The starting design, a 116-residue nanobody (VHH), had no reliably predicted position on its target, a WXG100 family type VII secretion target from Ruminococcus. All structures and outcomes described here were computed, and none was measured experimentally.

Target sequence: MSEHTIRAQTEHPEEAILAFSKELGEYVDTMSRLFLQLKQEHANMHDFWRGEQYDRFSAFLDATVADAVKQLKLLHAMEGDLARKAKLLREAQRQ

Starting design: QVQLQESGGGLVQAGGSLRLSCAASGNISLVSSGGWYRQAPGKEREFVAGIYRSTILYADSVKGRFTISRDNAKNTVYLQMNSLKPEDTAVYYCAAGPLAFIFDYWGQGTQVTVSS

A model of the two together, with the target as the first chain:
Amino acid sequence: MSEHTIRAQTEHPEEAILAFSKELGEYVDTMSRLFLQLKQEHANMHDFWRGEQYDRFSAFLDATVADAVKQLKLLHAMEGDLARKAKLLREAQRQ
Amino acid sequence: QVQLQESGGGLVQAGGSLRLSCAASGNISLVSSGGWYRQAPGKEREFVAGIYRSTILYADSVKGRFTISRDNAKNTVYLQMNSLKPEDTAVYYCAAGPLAFIFDYWGQGTQVTVSS
């Protein structure tokens, strides 16, 4: 009972780490693009919407995007760290 | 720690073509994403085109007329501008950064003037 149920989950940890690193990288890239598109759409609204409420919303959006970019930079660094860990585990398994 | 230099701007007649270049120097590992913005007098700076790996984005106003490309050996991003219109008149700024479409570095700009 015990030995057969454990083996499959631990046989290729480097493959699981690499797959997650790839998904994380795609997530970061997608989110970055979506924030650019959001800022573009908001800027286009300035042709039709002006005044204090627009300016306050713009400031809120700019601050929100800046905070998100900080987090995306951290996730990007984590993507690199995970790829490095997968490489180390792969080398250990070849030995 | 990254310097961006635009070139290729100038005066061109409507319907004409122009090719902008953006050469990057310094810490090249920080310029994974490249892009172009433009600013017409009295208007906000607006996104024109961006490139990151195999992903390319264009502003709706330039789709089908402008093409962004990259030469990684020369650390240079290009903007081919075809079928130019007077409303394309602006200062064009090169942008770059380490993340997809997030630009930390900017050039000083190059003037593009399209006469009717």

Residues are numbered sequentially along each chain, not by an antibody convention. All substitutions were in the binder, and each mutant was compared with its parent sequence, the best design up to that point.

Leu57→Met/Ile102→Glu replaced hydrophobic residues in the CDR2 and CDR3 loops, neither with defined contacts. Compared with the parent sequence, the mutant was predicted to have reduced affinity. It could not be placed on the target either, so no contact explained the loss.

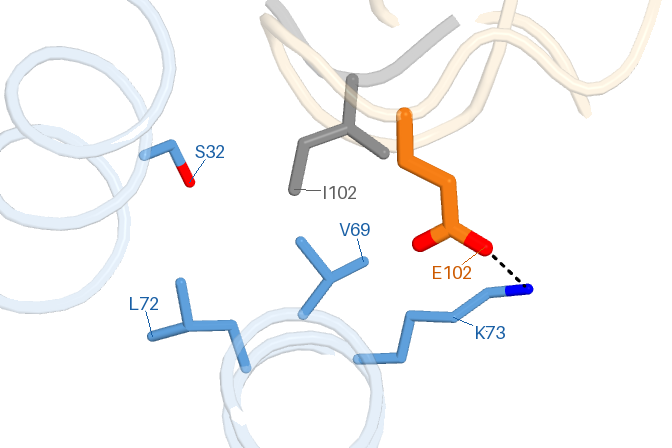
Ile102→Glu, with the old side chain in gray, the new one in orange and target Ser32, Val69, Leu72 and Lys73 in blue. Here and below, any dashes link polar atoms that lie close in one sampled model; the text counts only contacts that most of the models share.

Leu99→Ile/Ala100→Glu was examined at adjacent CDR3 positions whose partners were unknown. Predicted binding was diminished. The binding mode stayed uncertain, and the effects of altered branching and added charge could not be separated.

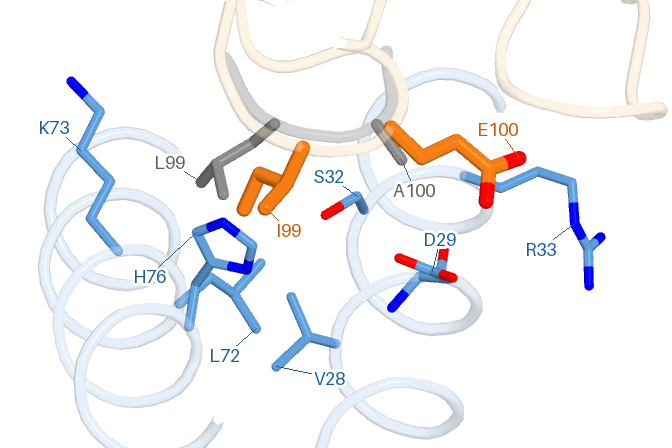
Leu99→Ile/Ala100→Glu with target Val28, Asp29, Arg33, Leu72 and His76.

Leu57→Lys/Phe101→Thr exchanged two nonpolar residues, also without assigned contacts, for a charged and a small polar one. Computed against the parent sequence, the outcome was negative for binding. No dependable complex emerged to show why.

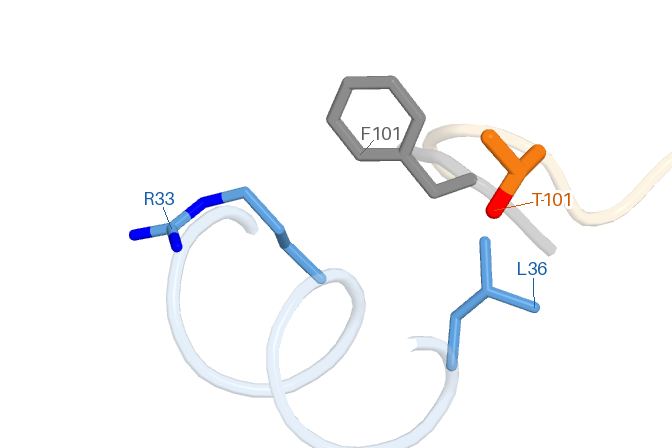
Phe101→Thr with target Arg33 and Leu36.

Pro98→Glu/Phe101→Tyr added a carboxylate and a hydroxyl to CDR3 of the still unplaced starting design. The predicted outcome was a large stabilization of the complex, and this mutant became the parent sequence. The binder now lay against the target's helices, with Glu98 hydrogen bonding to and resting on target His76, and Tyr101 against target Arg33 and Leu36. A carboxylate can accept a hydrogen bond from histidine, and tyrosine suits a partly polar, partly aliphatic surface, so either or both may have anchored the loop.

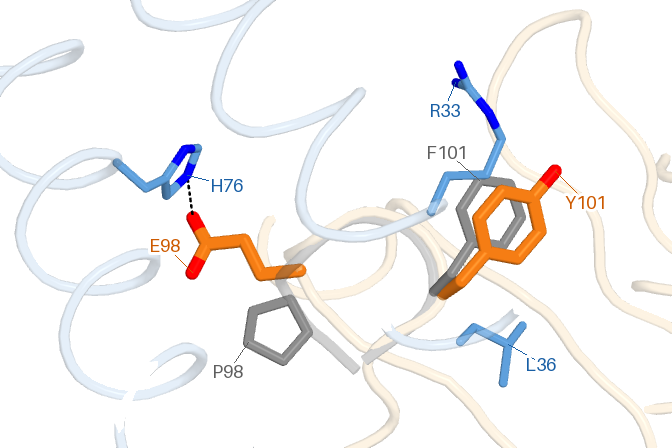
Pro98→Glu/Phe101→Tyr with target Arg33, Leu36 and His76.

Thr55→Asp/Leu99→Asn replaced a CDR2 threonine with no consistent partner and a leucine lying on target Leu72, Lys73 and His76. Relative to the parent sequence, the pair was predicted to enhance affinity, and both substitutions were carried forward. Asp55 formed a salt bridge with target Arg33, Asn99 retained the His76 contact, and binder Ile102 gained contact with target Leu72. The new charge pair plausibly outweighed the packing lost at position 99, although neither substitution was tested alone.

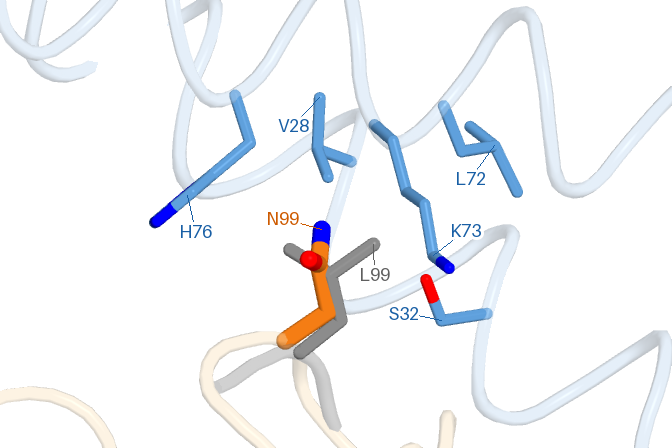
Leu99→Asn with target Leu72, Lys73 and His76.

Glu98→His/Ala100→Gln altered the glutamate bonded to target His76 and an alanine resting on target Asp29. Modelled binding was greatly diminished. The binder no longer had a well-defined position, perhaps because histidine could not stand in for the carboxylate or glutamine needed more room than alanine.

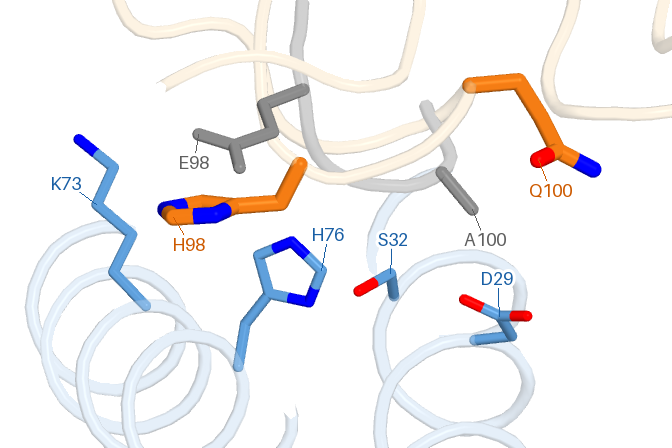
Glu98→His/Ala100→Gln with target Asp29, Ser32, Lys73 and His76.

Leu57→Asp/Asp104→Ala removed a leucine lying against target Arg33 and Gln37 and a CDR3 aspartate paired with target Lys73. Against the parent sequence, the computed result was strongly negative for binding. No reliable arrangement was found, consistent with giving up nonpolar packing and a salt bridge together.

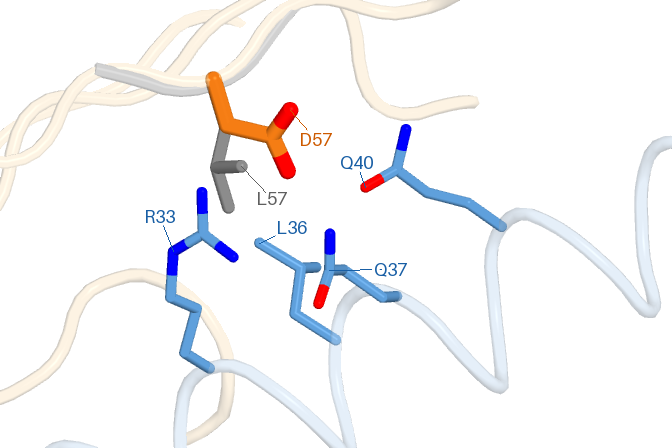
Leu57→Asp, laid onto the parent's pose, with target Arg33, Leu36, Gln37 and Gln40.

Tyr52→Arg/Asn99→Pro changed a CDR2 tyrosine hydrogen bonded to target Asp29 and the asparagine touching target His76. The outcome was a marked destabilization of the modelled complex. Yet Arg52 formed a salt bridge with target Asp29, Pro99 met target Val28, Lys73 and His76, and the backbone of binder Ala100 bonded to target Ser32. These contacts did not explain the loss, though proline may have strained the loop.

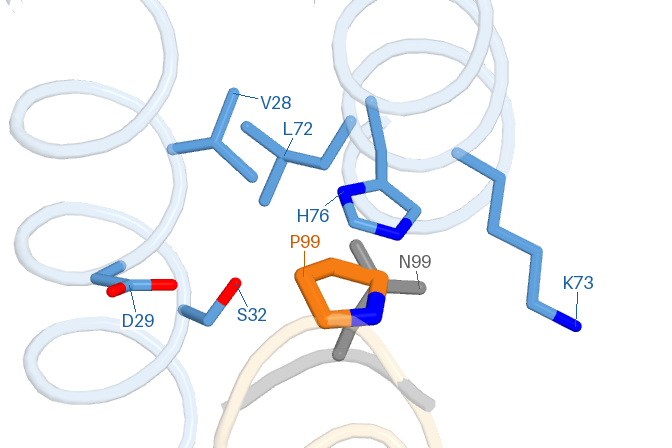
Asn99→Pro with target Val28, Ser32, Lys73 and His76.

Asn99→Tyr/Tyr101→Asp placed a ring at the position beside target His76 and removed the one covering target Arg33 and Leu36. Compared with the parent sequence, it was predicted to reduce affinity sharply. The interface became undefined. Aspartate might pair with arginine, but it offers leucine little nonpolar surface, and added bulk at position 99 may also have mattered.

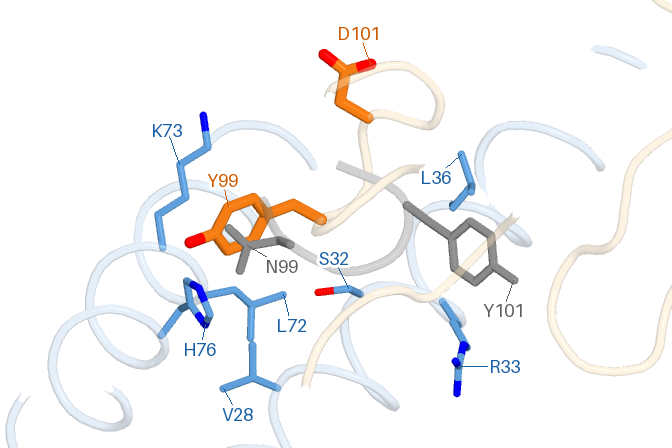
Asn99→Tyr/Tyr101→Asp with target Arg33, Leu36, Leu72 and His76.

Ala100→Thr/Tyr101→His was examined where alanine met target Asp29 and tyrosine met target Arg33 and Leu36. Predicted binding was much diminished, and the binder could not be positioned with confidence. The smaller, more polar histidine may have covered the patch poorly, or the branched threonine may have crowded the loop.

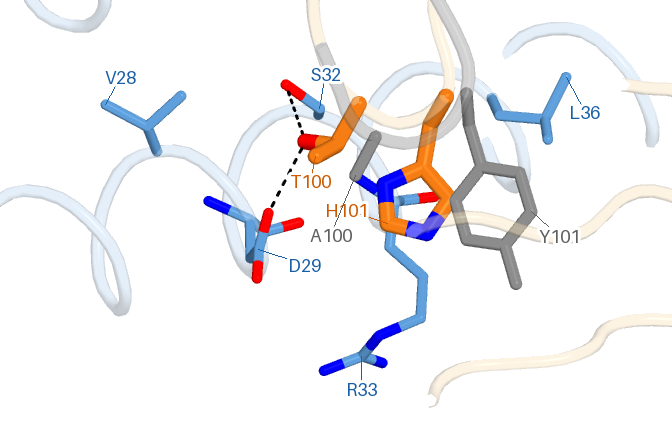
Ala100→Thr/Tyr101→His with target Asp29, Ser32, Arg33 and Leu36.

Leu57→Asp/Glu98→Gln put a charge at the position touching target Arg33 and Gln37 and neutralized the partner of target His76. The computed comparison with the parent sequence was strongly negative for binding. New contacts could not be assigned. Glutamine can still hydrogen bond, so the charge at position 98 may have mattered, but Asp57, present in an earlier large loss, could have been responsible alone.

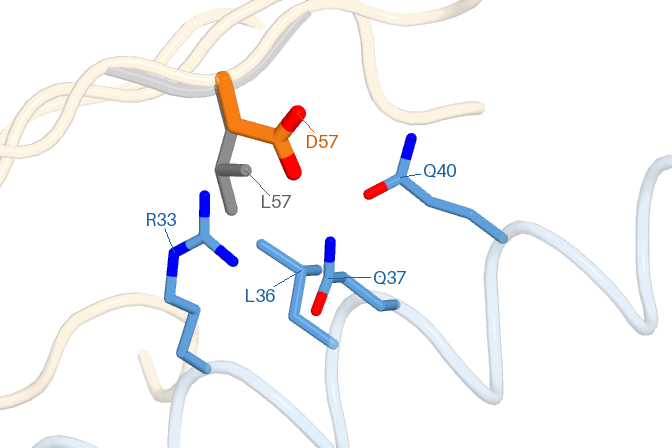
Leu57→Asp, superimposed on the parent's pose, with target Arg33, Leu36, Gln37 and Gln40.

Tyr52→Phe/Ile102→Phe removed the hydroxyl from the tyrosine bonded to target Asp29 and enlarged the residue seated on target Ser32, Val69 and Leu72. The predicted outcome was a much less stable complex. Phe102 kept those partners, but Phe52 moved to target Leu36. Binder Arg53 gained a salt bridge to target Glu79 and Tyr101 reached target Asp29 and Ser32, while Glu98 left target His76 and Asp55 lost its packing against target Arg33. The binder appeared to have shifted at the expense of established contacts.

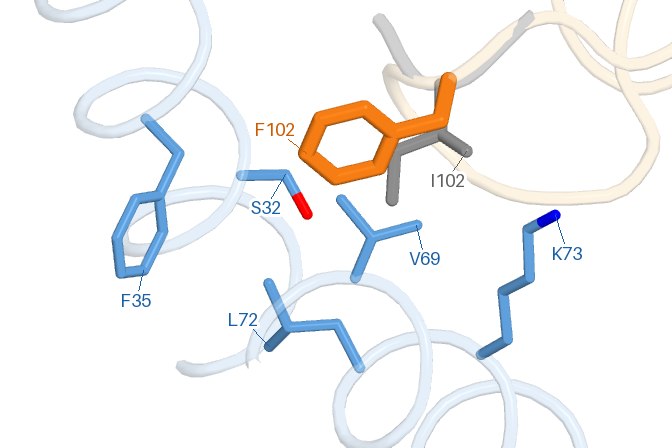
Ile102→Phe with target Ser32, Phe35, Val69 and Leu72.

Leu57→Trp/Tyr101→Arg changed two residues that both touched target Arg33, the leucine also meeting target Gln37 and the tyrosine target Leu36. Affinity was predicted to fall far below that of the parent sequence. No credible binding mode remained. Arg101 may have been repelled by target Arg33, and tryptophan may have been too large for its site.

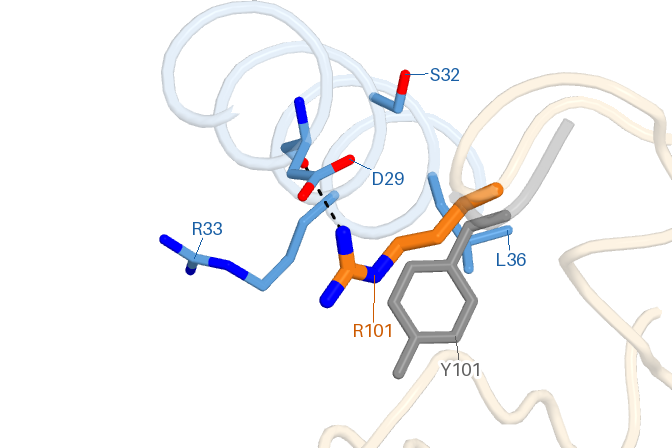
Tyr101→Arg with target Asp29, Ser32, Arg33 and Leu36.

Ser32→Arg/Ile56→Thr involved a binder CDR1 serine with no persistent contact and a CDR2 isoleucine that only grazed target Arg33. Predicted binding was enhanced, and the mutant became the parent sequence. Arg32 hydrogen bonded to target His76, and binder Asn99 gained a hydrogen bond to the backbone of target Leu72, while Thr56 remained peripheral. The long reach of arginine was the likelier explanation, but its effect was not isolated.

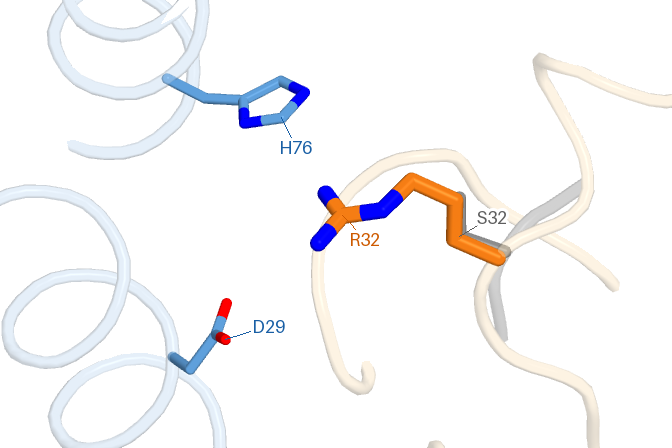
Binder Ser32→Arg with target Asp29 and His76.

Arg32→His/Asn99→Arg replaced the arginine bonded to target His76 and the asparagine that engaged the target's Leu72 backbone, Lys73 and His76. Computed against the parent sequence, it was strongly negative for binding. His32 found no lasting partner. Arg99 formed salt bridges with target Asp29 and Glu79 and bonded to the backbone of target Gly25, while binder Ile102 traded target Val69 for Lys73. The added charge pairs apparently did not make up for the displaced contacts.

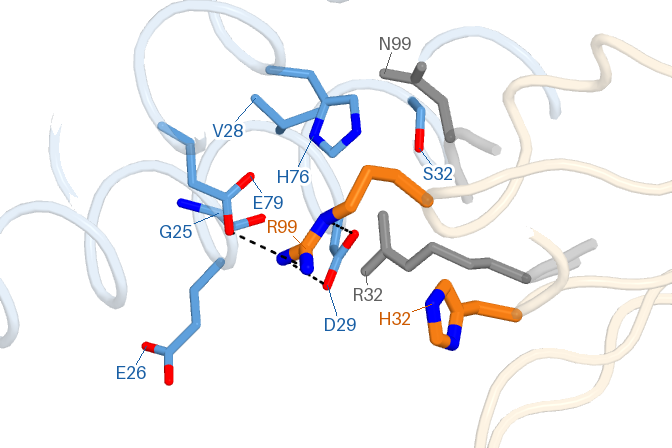
Arg32→His/Asn99→Arg with target Gly25, Val28, Asp29, His76 and Glu79.

Ala100→Pro/Tyr101→Phe constrained the backbone beside target Asp29 and took the hydroxyl from the ring on target Arg33 and Leu36. The modelled complex was greatly destabilized. Pro100 contacted target Val28, Ser32 and His76, and Phe101 kept only target Arg33. Target Asp29 lost its hydrogen bond to binder Tyr52 and its salt bridge to binder Arg53, and lay near the like charge of binder Asp55. This disruption probably contributed, despite new bonds to target Gln40 and Glu79.

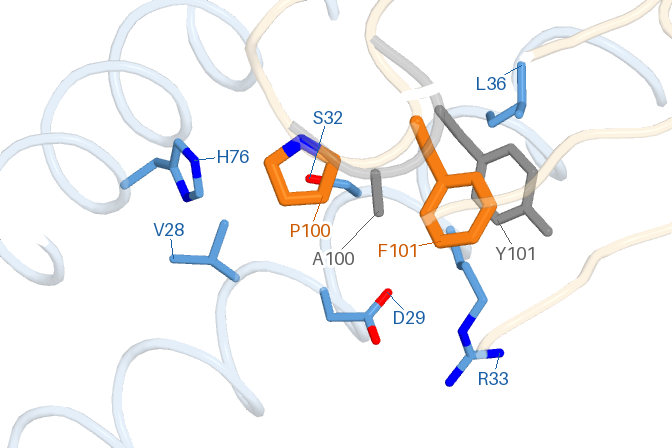
Ala100→Pro/Tyr101→Phe with target Val28, Asp29, Ser32, Arg33, Leu36 and His76.

Arg32→Lys/Tyr52→Asn shortened the side chains hydrogen bonded to target His76 and Asp29, respectively. Relative to the parent sequence, it was predicted to reduce affinity substantially. Lys32 made no stable contact, and Asn52 only brushed target Asp29. Hydrogen bonds from binder Glu98 to target His76 and from binder Asp60 to target Asn44 also disappeared. Keeping charge or polarity seemed insufficient without the original reach and shape.

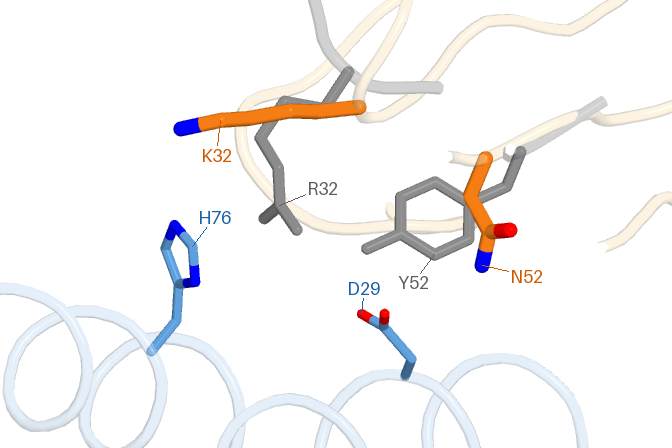
Arg32→Lys/Tyr52→Asn with target Asp29 and His76.

Arg32→Gly/Leu57→Tyr deleted a side chain bonded to target His76 and enlarged the one lying across target Arg33, Leu36 and Gln37. Expected binding was severely diminished, and the binder's placement became uncertain. Glycine could not supply the side-chain hydrogen bond, and tyrosine may have fitted the leucine site poorly.

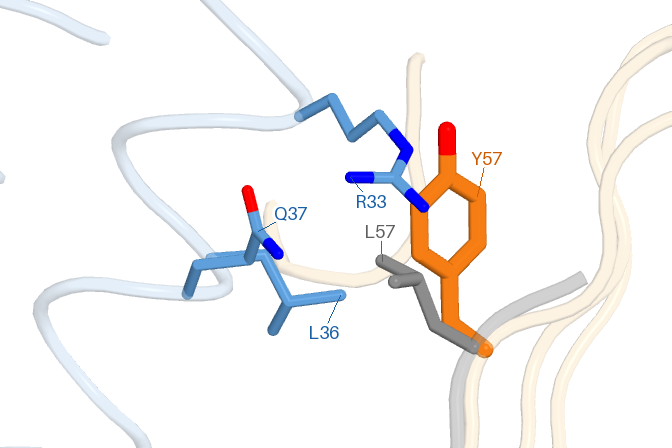
Leu57→Tyr, laid onto the parent's pose, with target Arg33, Leu36 and Gln37.

Asp55→Gln/Glu98→Thr neutralized the carboxylates that engaged target Arg33 and His76. Against the parent sequence, the computed outcome was strongly negative for binding. No trustworthy interface remained, suggesting that one or both acidic residues had helped hold the binder in place.

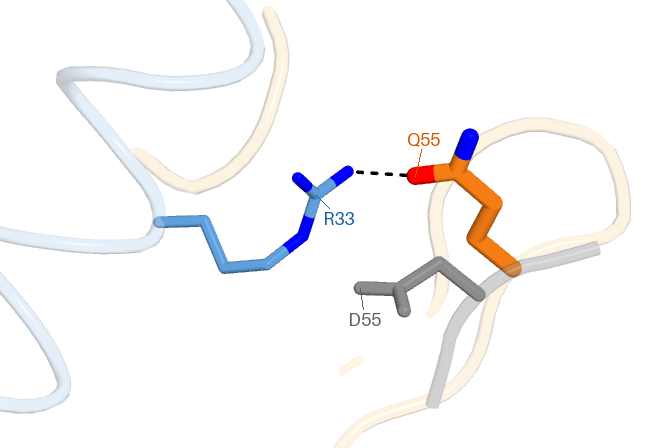
Asp55→Gln with target Arg33.

The best design overall carried Ser32→Arg/Thr55→Asp/Ile56→Thr/Pro98→Glu/Leu99→Asn/Phe101→Tyr. It was predicted to bind far better than the starting design, and its interface was modelled with moderate confidence.

Final design: QVQLQESGGGLVQAGGSLRLSCAASGNISLVRSGGWYRQAPGKEREFVAGIYRSDTLYADSVKGRFTISRDNAKNTVYLQMNSLKPEDTAVYYCAAGENAYIFDYWGQGTQVTVSS

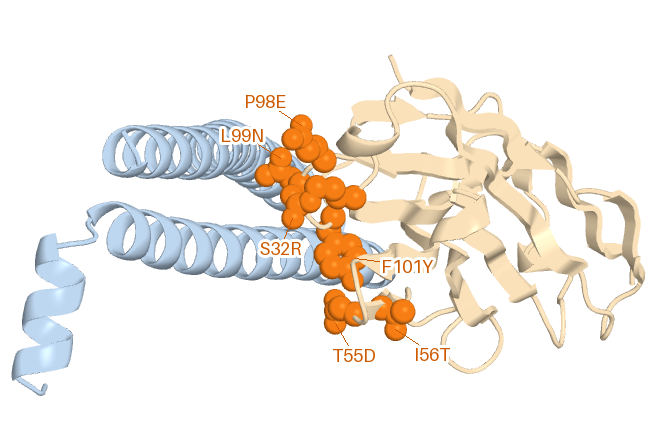
The whole final complex, with the target in pale blue, the binder in pale orange and the side chains that differ from the start as orange spheres.

Taken together, the predictions favored a binder that matched the polar residues on the target's helices while covering the nonpolar ones between them. Around target His76, they favored glutamate at binder position 98, arginine at 32 and asparagine at 99, which also bonded to the target's Leu72 backbone. Around target Arg33 and Leu36, they favored aspartate at 55 for the salt bridge, with leucine at 57 and tyrosine at 101 for packing. Target Asp29 was met by binder Tyr52, Arg53 and the small Ala100. Binder Ile102 covered target Val69 and Leu72, Asp104 paired with target Lys73, and the framework contributed Phe47 against target Leu36 and Gln40 and Asp60 bonded to target Asn44.

The predictions disfavored mutants that removed the acids at binder positions 55, 98 or 104, replaced either tyrosine at 52 or 101, shortened Arg32, enlarged Ala100, or put a charged or aromatic residue at 57. New salt bridges brought no net predicted benefit when established hydrogen bonds were lost along the way. Because substitutions always came in pairs, these preferences at single positions remain inferences.